# Side-chain swaps in a minibinder against an aspartate/glutamate leucyltransferase

The target was the aspartate/glutamate leucyltransferase from Thiotrichaceae.

Target sequence: MKLDQPLKIFPTGMHPCSYLPGLIARNAVVDPDYEMTPHVYDYLIQNGFRRSGEQVYRPYCHTCEECVTTRIPVADFTRSKSQRRNWKLNSDLSVEINTAGFREEYLALYQRYLESRHESQDYEGVEKFLLADWCDIDFYEFYSEDESGNKNLIGVAVTDVVKSGLSAVYTFFDPEEGNKRGLGVYAVLWQIEYAKQQQLEYVYPGFWIKDCRKMNYKTRYQPIEGLIKGKWIALEKDA

Starting sequence of the 66-residue minibinder: GVTIEHEVERSTDEERGRIYVRVIQRRTEDGVMEEYQILVEFPLDETEEFIQDMIELAKNIMRQMR

Backbone model:
Amino acid sequence: MKLDQPLKIFPTGMHPCSYLPGLIARNAVVDPDYEMTPHVYDYLIQNGFRRSGEQVYRPYCHTCEECVTTRIPVADFTRSKSQRRNWKLNSDLSVEINTAGFREEYLALYQRYLESRHESQDYEGVEKFLLADWCDIDFYEFYSEDESGNKNLIGVAVTDVVKSGLSAVYTFFDPEEGNKRGLGVYAVLWQIEYAKQQQLEYVYPGFWIKDCRKMNYKTRYQPIEGLIKGKWIALEKDA
Amino acid sequence: GVTIEHEVERSTDEERGRIYVRVIQRRTEDGVMEEYQILVEFPLDETEEFIQDMIELAKNIMRQMR
């Protein structure tokens, strides 16, 4: 009989919900001193956990169950009509995979993205929110080519690689060209196709929140599953 | 085959204001036994329903470990 290092889980204090006004939110967080590995992290993701920097957490709200962790079974995924148009629209982009860590040019792009969204966020130490030393992180770099043949970085998807798939942490892009192209959608579609090519099972695009406009769009990717009471359940389009 | 058994140890410390829960999974496969633990702490005013939900979450996490 052998005991591995025990995994400790703690509830956070309560705070106003960032997604649904008037509600109180709380998370369950993994002990920050636990020596996390991609292997253990994969199991946590499959049980509704996500990360923000080094912190591994999941929703633990007292009376609210609206934050639904989702996953897309990539082998069964099919693009909708609008997603096929988006795919075609972005066919001129080249995508490069960076596994060597955060790059200086990401900072300027990230800053332009946040400013265009008028989001109040702690800009200092952007690496603090995107990186974790124990995590295998891919940076999917989306380049457009200008008339002179120069490649311009217009988007970055920050994604964790685990045995079961790709867990999308954050995507940021040039506000003008990225919004015109629907690059947020393309980044998800690209990651689904890449996961399929890598013979991974899932893409984990994050939380779905039915009554939150910013977070209710994920059921447009079909099929998609939500984690409800410990079980992965198919979610209806526009559920 | 594989057998999975769970044990739950719970204690309350009113002086510190905490409820401590240890969820233990013993997994036996082909005569070889492995043991995993998840520790969960709660404030005293945590609802019993939520404590049981977290116990089930801990069991689910450990069932997937291999």
């Amino acid at each position: 009989m052998k005991l591995d290092q025990p995994l400790k889980i703690f509830p956070t204090g309560m705070h106003p919900c960032s997604y649904l006004p008037g509600l109180i939110a709380r998370n369950a967080v993994v002990d920050p001193d636990y020596e996390m590995t991609p292997h253990v992290y994969d199991y946590l993701i499959q049980n509704g956990f996500r990360r923000s920097g080094e912190q591994v957490y999941r929703p633990y709200c007292h009376t609210c169950e609206e934050c639904v962790t989702t996953r897309i079974p990539v082998a069964d995924f099919t693009r909708s009509k609008s997603q096929r148009r988006n795919w075609k629209l972005n066919s001129d982009l080249s995508v490069e995979i960076n596994t060597a860590g955060f790059r200086e040019e990401y900072l300027a792009l990230y800053q332009r993205y946040l400013e265009s969204r008028h989001e109040s966020q702690d800009y200092e130490g952007v690496e603090k929110f995107l990186l974790a030393d124990w995590c295998d992180i891919d940076f999917y770099e989306f380049y457009s080519e200008d008339e002179s043949g120069n490649k311009n970085l217009i988007g970055v998807a920050v994604t964790d690689v685990v045995k079961s798939g790709l867990s999308a942490v954050y995507t940021f892009f040039d506000p003008e060209e990225g919004n015109k192209r629907g690059l947020g959608v393309y980044a998800v579609l690209w990651q689904i196709e890449y996961a399929k090519q890598q013979q991974l099972e899932y893409v984990y695009p994050g939380f779905w929140i039915k009554d939150c406009r910013k977070m209710n769009y994920k059921t447009r990717y079909q099929p998609i599953e939500g984690l409800i009471k410990g079980k992965w359940i198919a979610l209806e389009k526009d559920a | 085959g594989v057998t999975i058994e769970h044990e739950v140890e719970r204690s309350t410390d009113e002086e510190r204001g905490r409820i401590y829960v240890r969820v233990i999974q013993r997994r036996t496969e082909d005569g070889v036994m492995e043991e995993y633990q998840i520790l969960v702490e709660f404030p005293l005013d945590e609802t019993e329903e939520f404590i049981q939900d977290m116990i089930e979450l801990a069991k689910n996490i450990m069932r997937q470990m291999r």

All the structures and binding effects described here were predicted by computation, not measured.

1. The first round tried I61M, in the binder's helix, and the swap was predicted to be harmless, ranking about level with the start. Ile61 had rested against Leu44 and Asn47 on a target helix, and methionine reached the same residues. Both side chains are nonpolar and similar in volume, so this spot seemed to accept a change of shape as long as the oily character stayed. The starting design remained the running best.

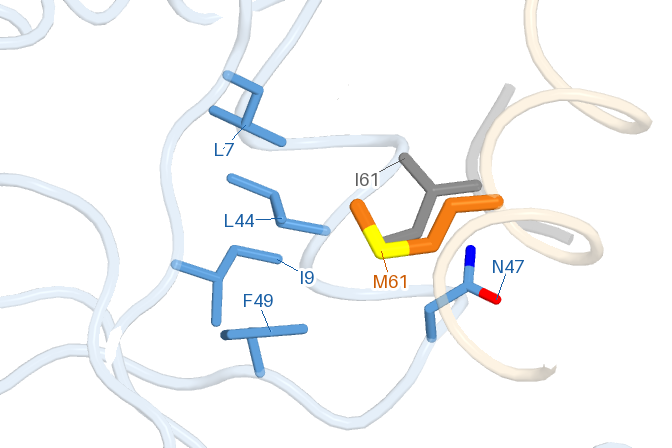
The I61M swap, with the old side chain in gray, the new one in orange, and target residues Leu7, Ile9, Leu44, Asn47 and Phe49 in blue. Throughout, dashed lines are the polar contacts of just the one model drawn; the text counts only contacts that most of the models share.

2. I38Q, on the binder's third strand, was computed to be strongly unfavorable. Ile38 had lain against the target's Leu7 and Ile9, hydrocarbon against hydrocarbon, whereas the glutamine could not be placed reliably. A likely reason was that an amide pays a price for leaving water, and those target side chains offer no hydrogen bonds in return.

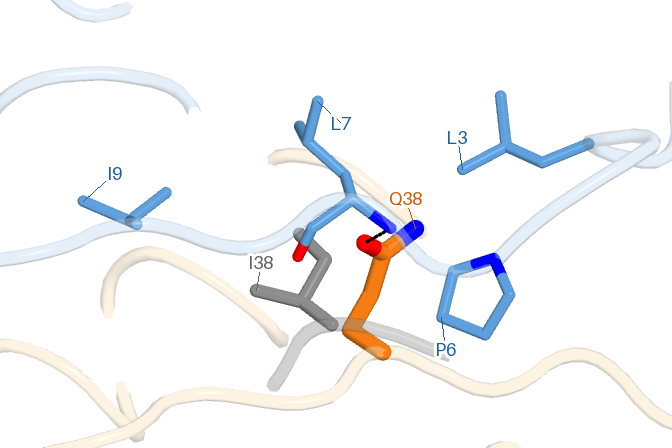
The I38Q swap beside the target's Leu3, Pro6, Leu7 and Ile9.

3. One position along the strand, L39Y had an essentially neutral predicted effect and was not kept. Leu39 had touched the target's Pro6 and Lys8, while its backbone hydrogen-bonded to the backbones of Leu7 and Ile9. Tyrosine preserved all of this. Strands pair through their main chains, which may explain why a larger, aromatic side chain made so little difference here.

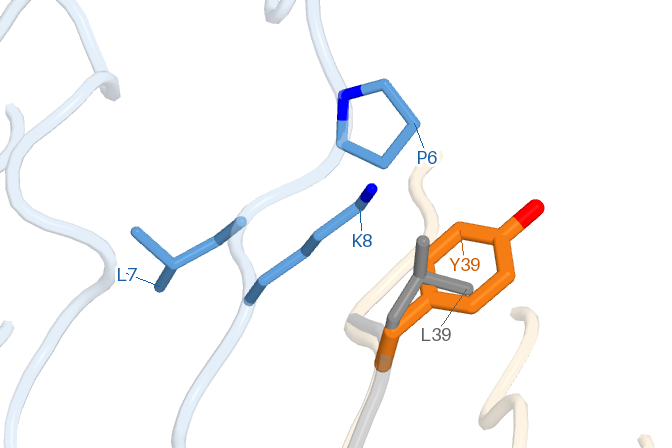
The L39Y swap with target residues Pro6, Leu7 and Lys8.

4. Back in the binder's helix, M54W ranked worse than the running best. Met54 had fitted against the target's Ile9 and Tyr60, but no dependable placement emerged for tryptophan. Methionine is slender and can bend around its neighbors, so the rigid double ring was plausibly too much for the available space.

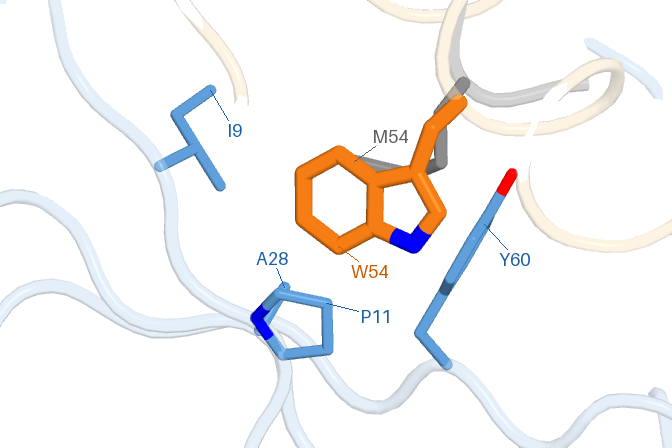
The M54W swap among the target's Ile9, Pro11, Ala28 and Tyr60.

5. The strand swap I38Y was predicted to be very harmful. Isoleucine's contacts with the target's Leu7 and Ile9 gave way to an uncertain arrangement, so the cause could only be inferred: a long ring tipped with a hydroxyl probably did not fit where a compact aliphatic group had. Tyrosine had been tolerated next door at binder position 39, but neighboring side chains on a strand point to opposite faces and meet different surroundings.

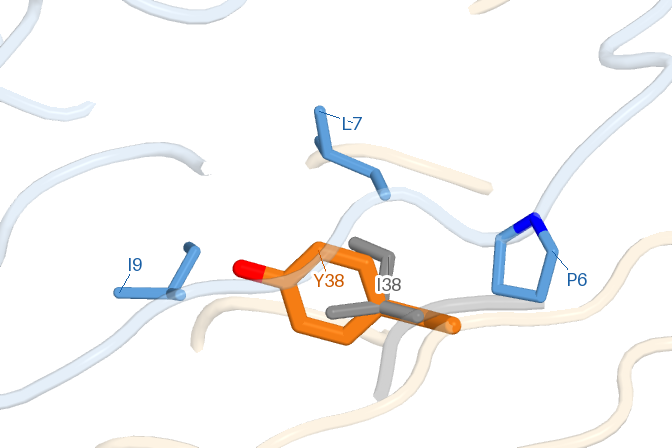
The I38Y swap near Pro6, Leu7 and Ile9 of the target.

6. With I38K, the predicted effect was negative, though less severe than with glutamine or tyrosine. Lysine found no well-defined position to replace that of isoleucine against the target's Leu7 and Ile9. Its charge presumably suited this nonpolar patch poorly, while the hydrocarbon stretch of its side chain may have offered partial compensation.

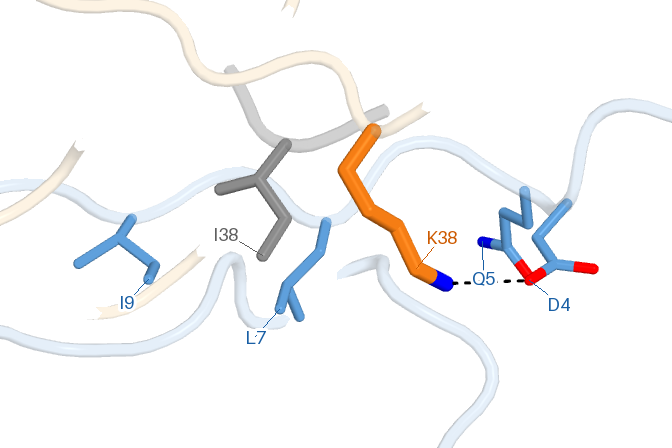
The I38K swap with the target's Asp4, Gln5, Leu7 and Ile9.

7. In the helix, I61Q ranked far worse than the running best. Where isoleucine had met the target's Leu44 and Asn47, the position of glutamine was left in doubt. The comparison with round 1 was informative, because glutamine and methionine have similar length and flexibility, yet only methionine was tolerated. That pointed to polarity as the problem, even with a target asparagine nearby.

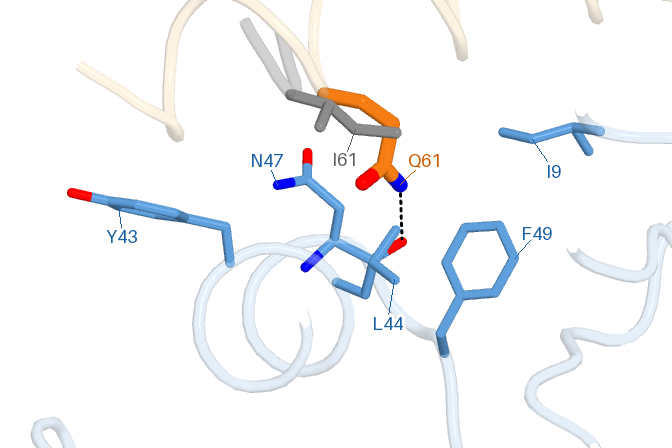
The I61Q swap alongside target residues Ile9, Tyr43, Leu44, Asn47 and Phe49.

8. I38L was computed to be unfavorable, leaving the starting design as the running best. Leucine has the same atoms as isoleucine, branched one carbon farther out, yet it could not be modelled with confidence against the target's Leu7 and Ile9. Being nonpolar was apparently not enough. Taken together, the swaps at this position suggested a need for isoleucine's particular shape, and perhaps for the strand preference that comes with branching close to the backbone.

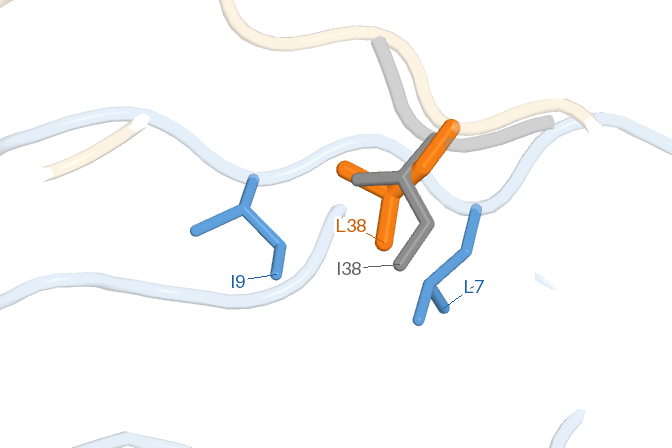
The I38L swap next to the target's Leu7 and Ile9.

9. Q64T, near the end of the binder's helix, was predicted to be helpful and gave a new running best. Gln64 had leaned on the target's Tyr43, made a backbone hydrogen bond with it, and hydrogen-bonded to Asn47. Threonine kept only the bond to Asn47. Elsewhere, the binder's Glu41 gained a salt bridge to the target's Lys8, and the binder's Glu49 and Leu57 came against the target's His62 and Tyr60, respectively. The shorter side chain may have let the whole binder settle better while preserving a useful polar contact.

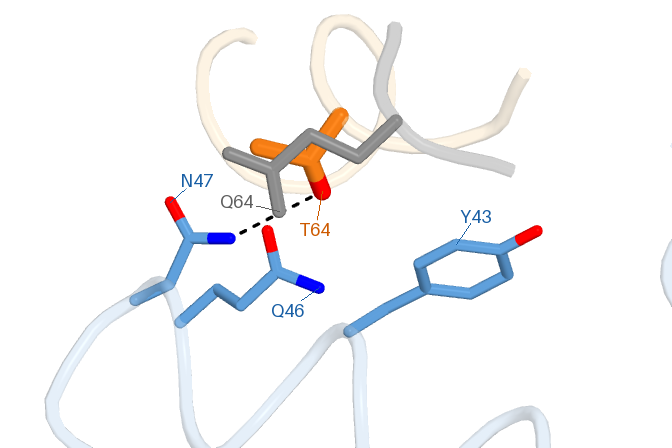
The Q64T swap with Tyr43, Gln46 and Asn47 of the target.

10. Made on the design carrying Thr64, the helix swap M54A ranked worse. In the running best, Met54 lay against the target's Ala28 and Tyr60, whereas alanine offered only a backbone hydrogen bond to Tyr60. The binder's Asp53 and Leu57 also lost their contacts with that tyrosine, and its Phe50 traded the target's Pro11 for Cys61 and a backbone bond to Tyr60. Alanine probably left a hollow. Together with the tryptophan result, this suggested that position 54 called for a medium-sized, adaptable side chain.

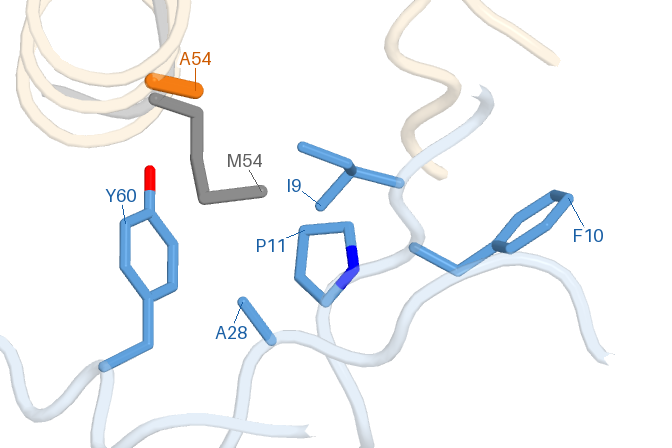
The M54A swap amid target residues Ile9, Phe10, Pro11, Ala28 and Tyr60.

11. F42Y, on the third strand, was computed to be neutral and was not carried forward. Either ring sat against the target's Pro11, so the added hydroxyl seemed to matter little. Farther away, the binder's Gln37 gained a backbone pairing with the target's Leu7, and its Thr64 reached the target's Gln46. Against that, the salt bridge from binder Glu41 to target Lys8 disappeared, as did the contact of binder Met54 with target Ala28. These shifts may have roughly cancelled.

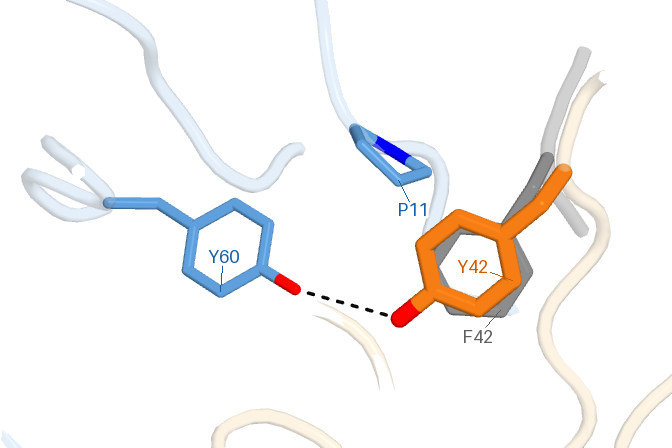
The F42Y swap beside the target's Pro11 and Tyr60.

12. The predicted effect of T64I, in the helix, was strongly negative. Isoleucine touched the target's Tyr43 and Gln46 but had no hydroxyl to maintain the hydrogen bond to Asn47. The contacts that the binder's Glu49 and Leu57 had gained in round 9 also vanished, and its Phe50 shifted from the target's Pro11 to Cys61. Glutamine and threonine had both bonded to Asn47, so a polar partner for that target residue looked more valuable than extra nonpolar surface.

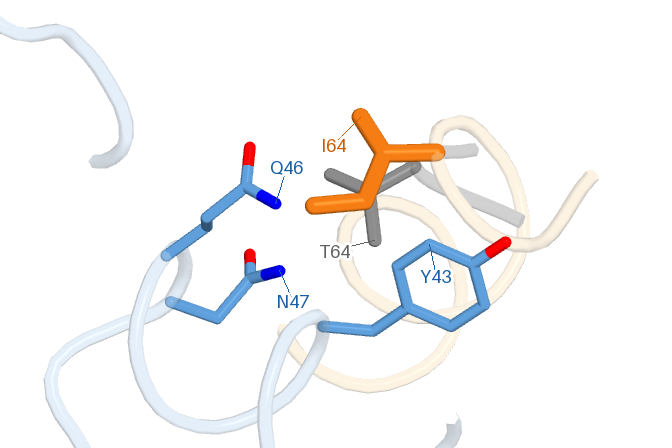
The T64I swap near target residues Tyr43, Gln46 and Asn47.

13. V40L, on the third strand, was computed to be favorable and joined Q64T in the running best. Val40 had only grazed the target's Ile9, while leucine, longer by a carbon, made full contact with it. No other contacts changed, so the simplest reading was that leucine filled a small gap beside a nonpolar target side chain.

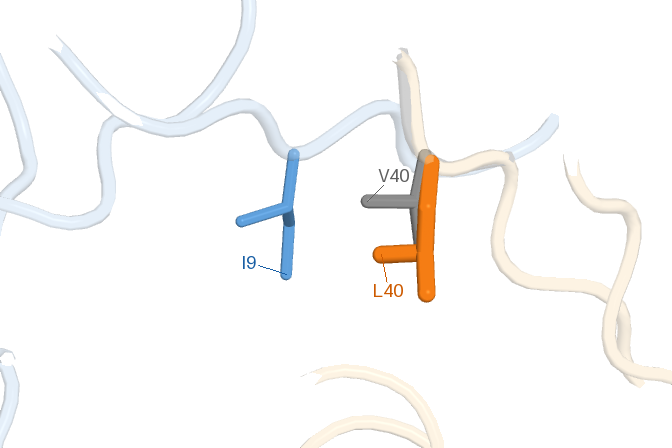
The V40L swap with the target's Ile9.

14. F50M, early in the binder's helix, ranked far better and was carried forward with Leu40 and Thr64. Phe50 had touched the target's Pro11, Arg26, Tyr60 and His62. Methionine stayed against only Tyr60 and His62 and added a backbone hydrogen bond to Tyr60, while the binder's Asp53 and Leu57 lost their contacts with that tyrosine. These changes did not readily explain so large a gain. One possibility was that a flexible chain fitted the target's loop with less strain than a rigid ring.

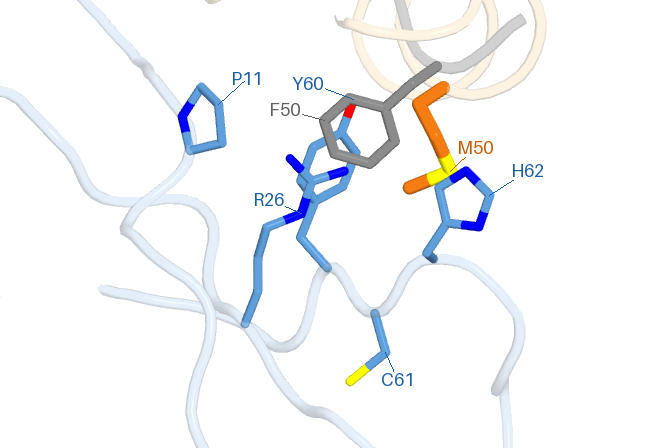
The F50M swap among the target's Pro11, Arg26, Tyr60, Cys61 and His62.

15. I55V, also in the helix, was predicted to be harmless but brought no gain, so the running best stood. Neither isoleucine nor valine made lasting contact with the target. Trimming a carbon away from the interface apparently left the binding surface much as it was.

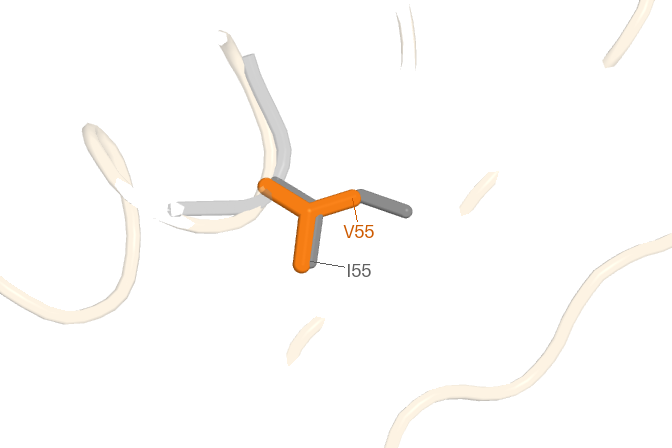
The I55V swap, with no target residue close enough to be drawn.

16. Y36D, on the third strand, ranked about the same as the running best and was not adopted. Tyr36 had lain against the target's Met1 and Lys2 and hydrogen-bonded to the Met1 backbone. Aspartate touched both of these and Leu3, bonding instead to the backbones of Lys2 and Leu3. The target's Lys2 also gained a salt bridge with the binder's Glu34 and a contact with its Met65, and binder Gln37 paired with the backbone of target Leu7. Chain ends are often mobile, which might be why added contacts around the target's N-terminus earned nothing.

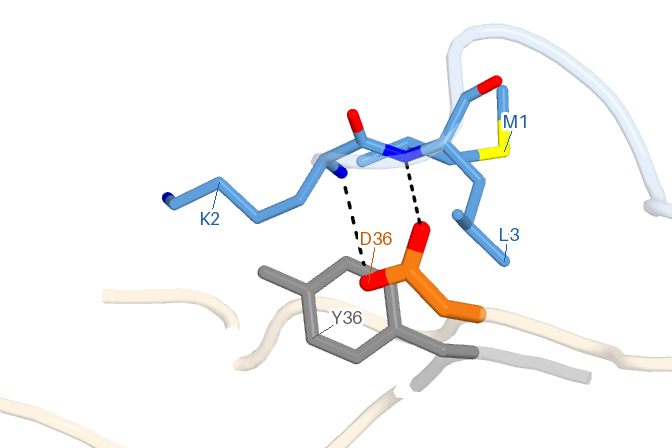
The Y36D swap alongside Met1, Lys2 and Leu3 of the target.

17. The helix swap M50E was predicted to be harmful. Glutamate kept the backbone bond to the target's Tyr60 and the contact with His62, and it added a hydrogen bond to His62 and a salt bridge to Arg26. It gave up methionine's close packing against Tyr60, although the binder's Glu46 now touched and hydrogen-bonded to that residue. The new polar interactions probably did not repay the cost of drawing a charge out of water and losing nonpolar contact, and Met50 stayed.

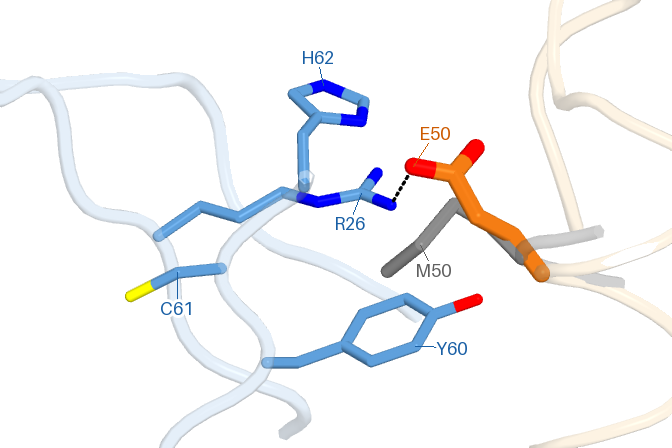
The M50E swap with target residues Arg26, Tyr60, Cys61 and His62.

18. E46Q, in the loop between the binder's third strand and its helix, was computed to be unfavorable. Glu46 had formed a salt bridge with the target's Arg26, and glutamine reduced this to a hydrogen bond. Because the two side chains are nearly the same size and shape, the missing negative charge was the likely cause.

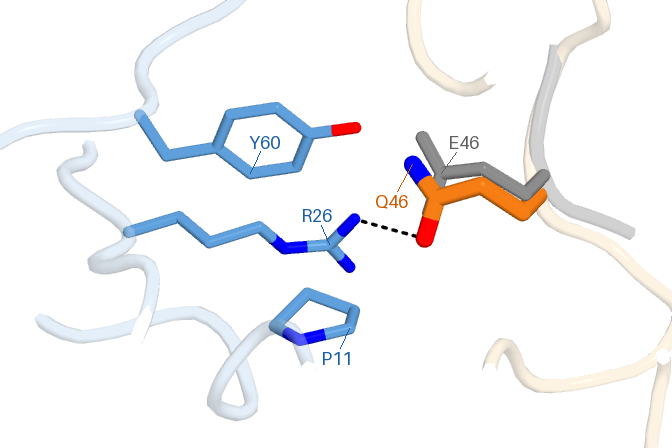
The E46Q swap near the target's Pro11, Arg26 and Tyr60.

The best design overall was the one from round 14, which carried V40L, F50M and Q64T. It ranked far better than the start, and its interface was predicted with confidence.

Final sequence: GVTIEHEVERSTDEERGRIYVRVIQRRTEDGVMEEYQILLEFPLDETEEMIQDMIELAKNIMRTMR

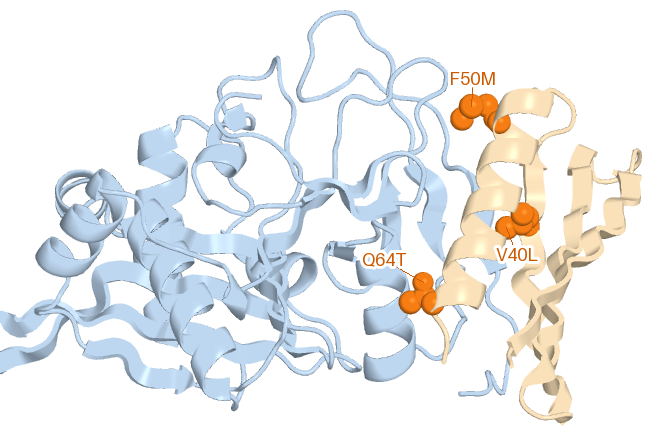
The whole final complex, with the target in pale blue, the binder in pale orange, and the side chains that differ from the start as orange spheres.

Against this target, the predictions favored a binder that paired a strand with the target's Leu7 to Ile9 segment and laid a helix across the neighboring surface. The backbones of binder positions 39 and 41 supplied the pairing, and Glu41 added a salt bridge to the target's Lys8. Position 38 did best with isoleucine, ahead of polar, charged, aromatic and even isomeric replacements. Position 40 favored leucine over valine, apparently for its reach toward the target's Ile9, although that contact was not a steady feature of the final model.

Along the binder's helix, the predictions favored medium-sized nonpolar side chains: methionine at 50 against the target's Tyr60 and His62, methionine at 54 against Ile9, Ala28 and Tyr60, and isoleucine or methionine at 61 against Leu44 and Asn47. The binder's Leu57 met the target's Phe49 and Arg58 but was never varied. Polar residues were preferred at either end of this stretch, with a negative charge at binder position 46 for the target's Arg26 and a small hydrogen-bonding threonine at 64 for the target's Asn47.

Binder positions 36, 39, 42 and 55 each tolerated the one swap tried there. What the predictions disfavored was a polar group at 38 or 61, a much larger or smaller residue at 54, phenylalanine or glutamate in place of methionine at 50, and loss of the charge at 46 or the hydrogen bond at 64. Throughout, a side chain's fit in shape and polarity appeared to be a better guide than how much of the target it touched.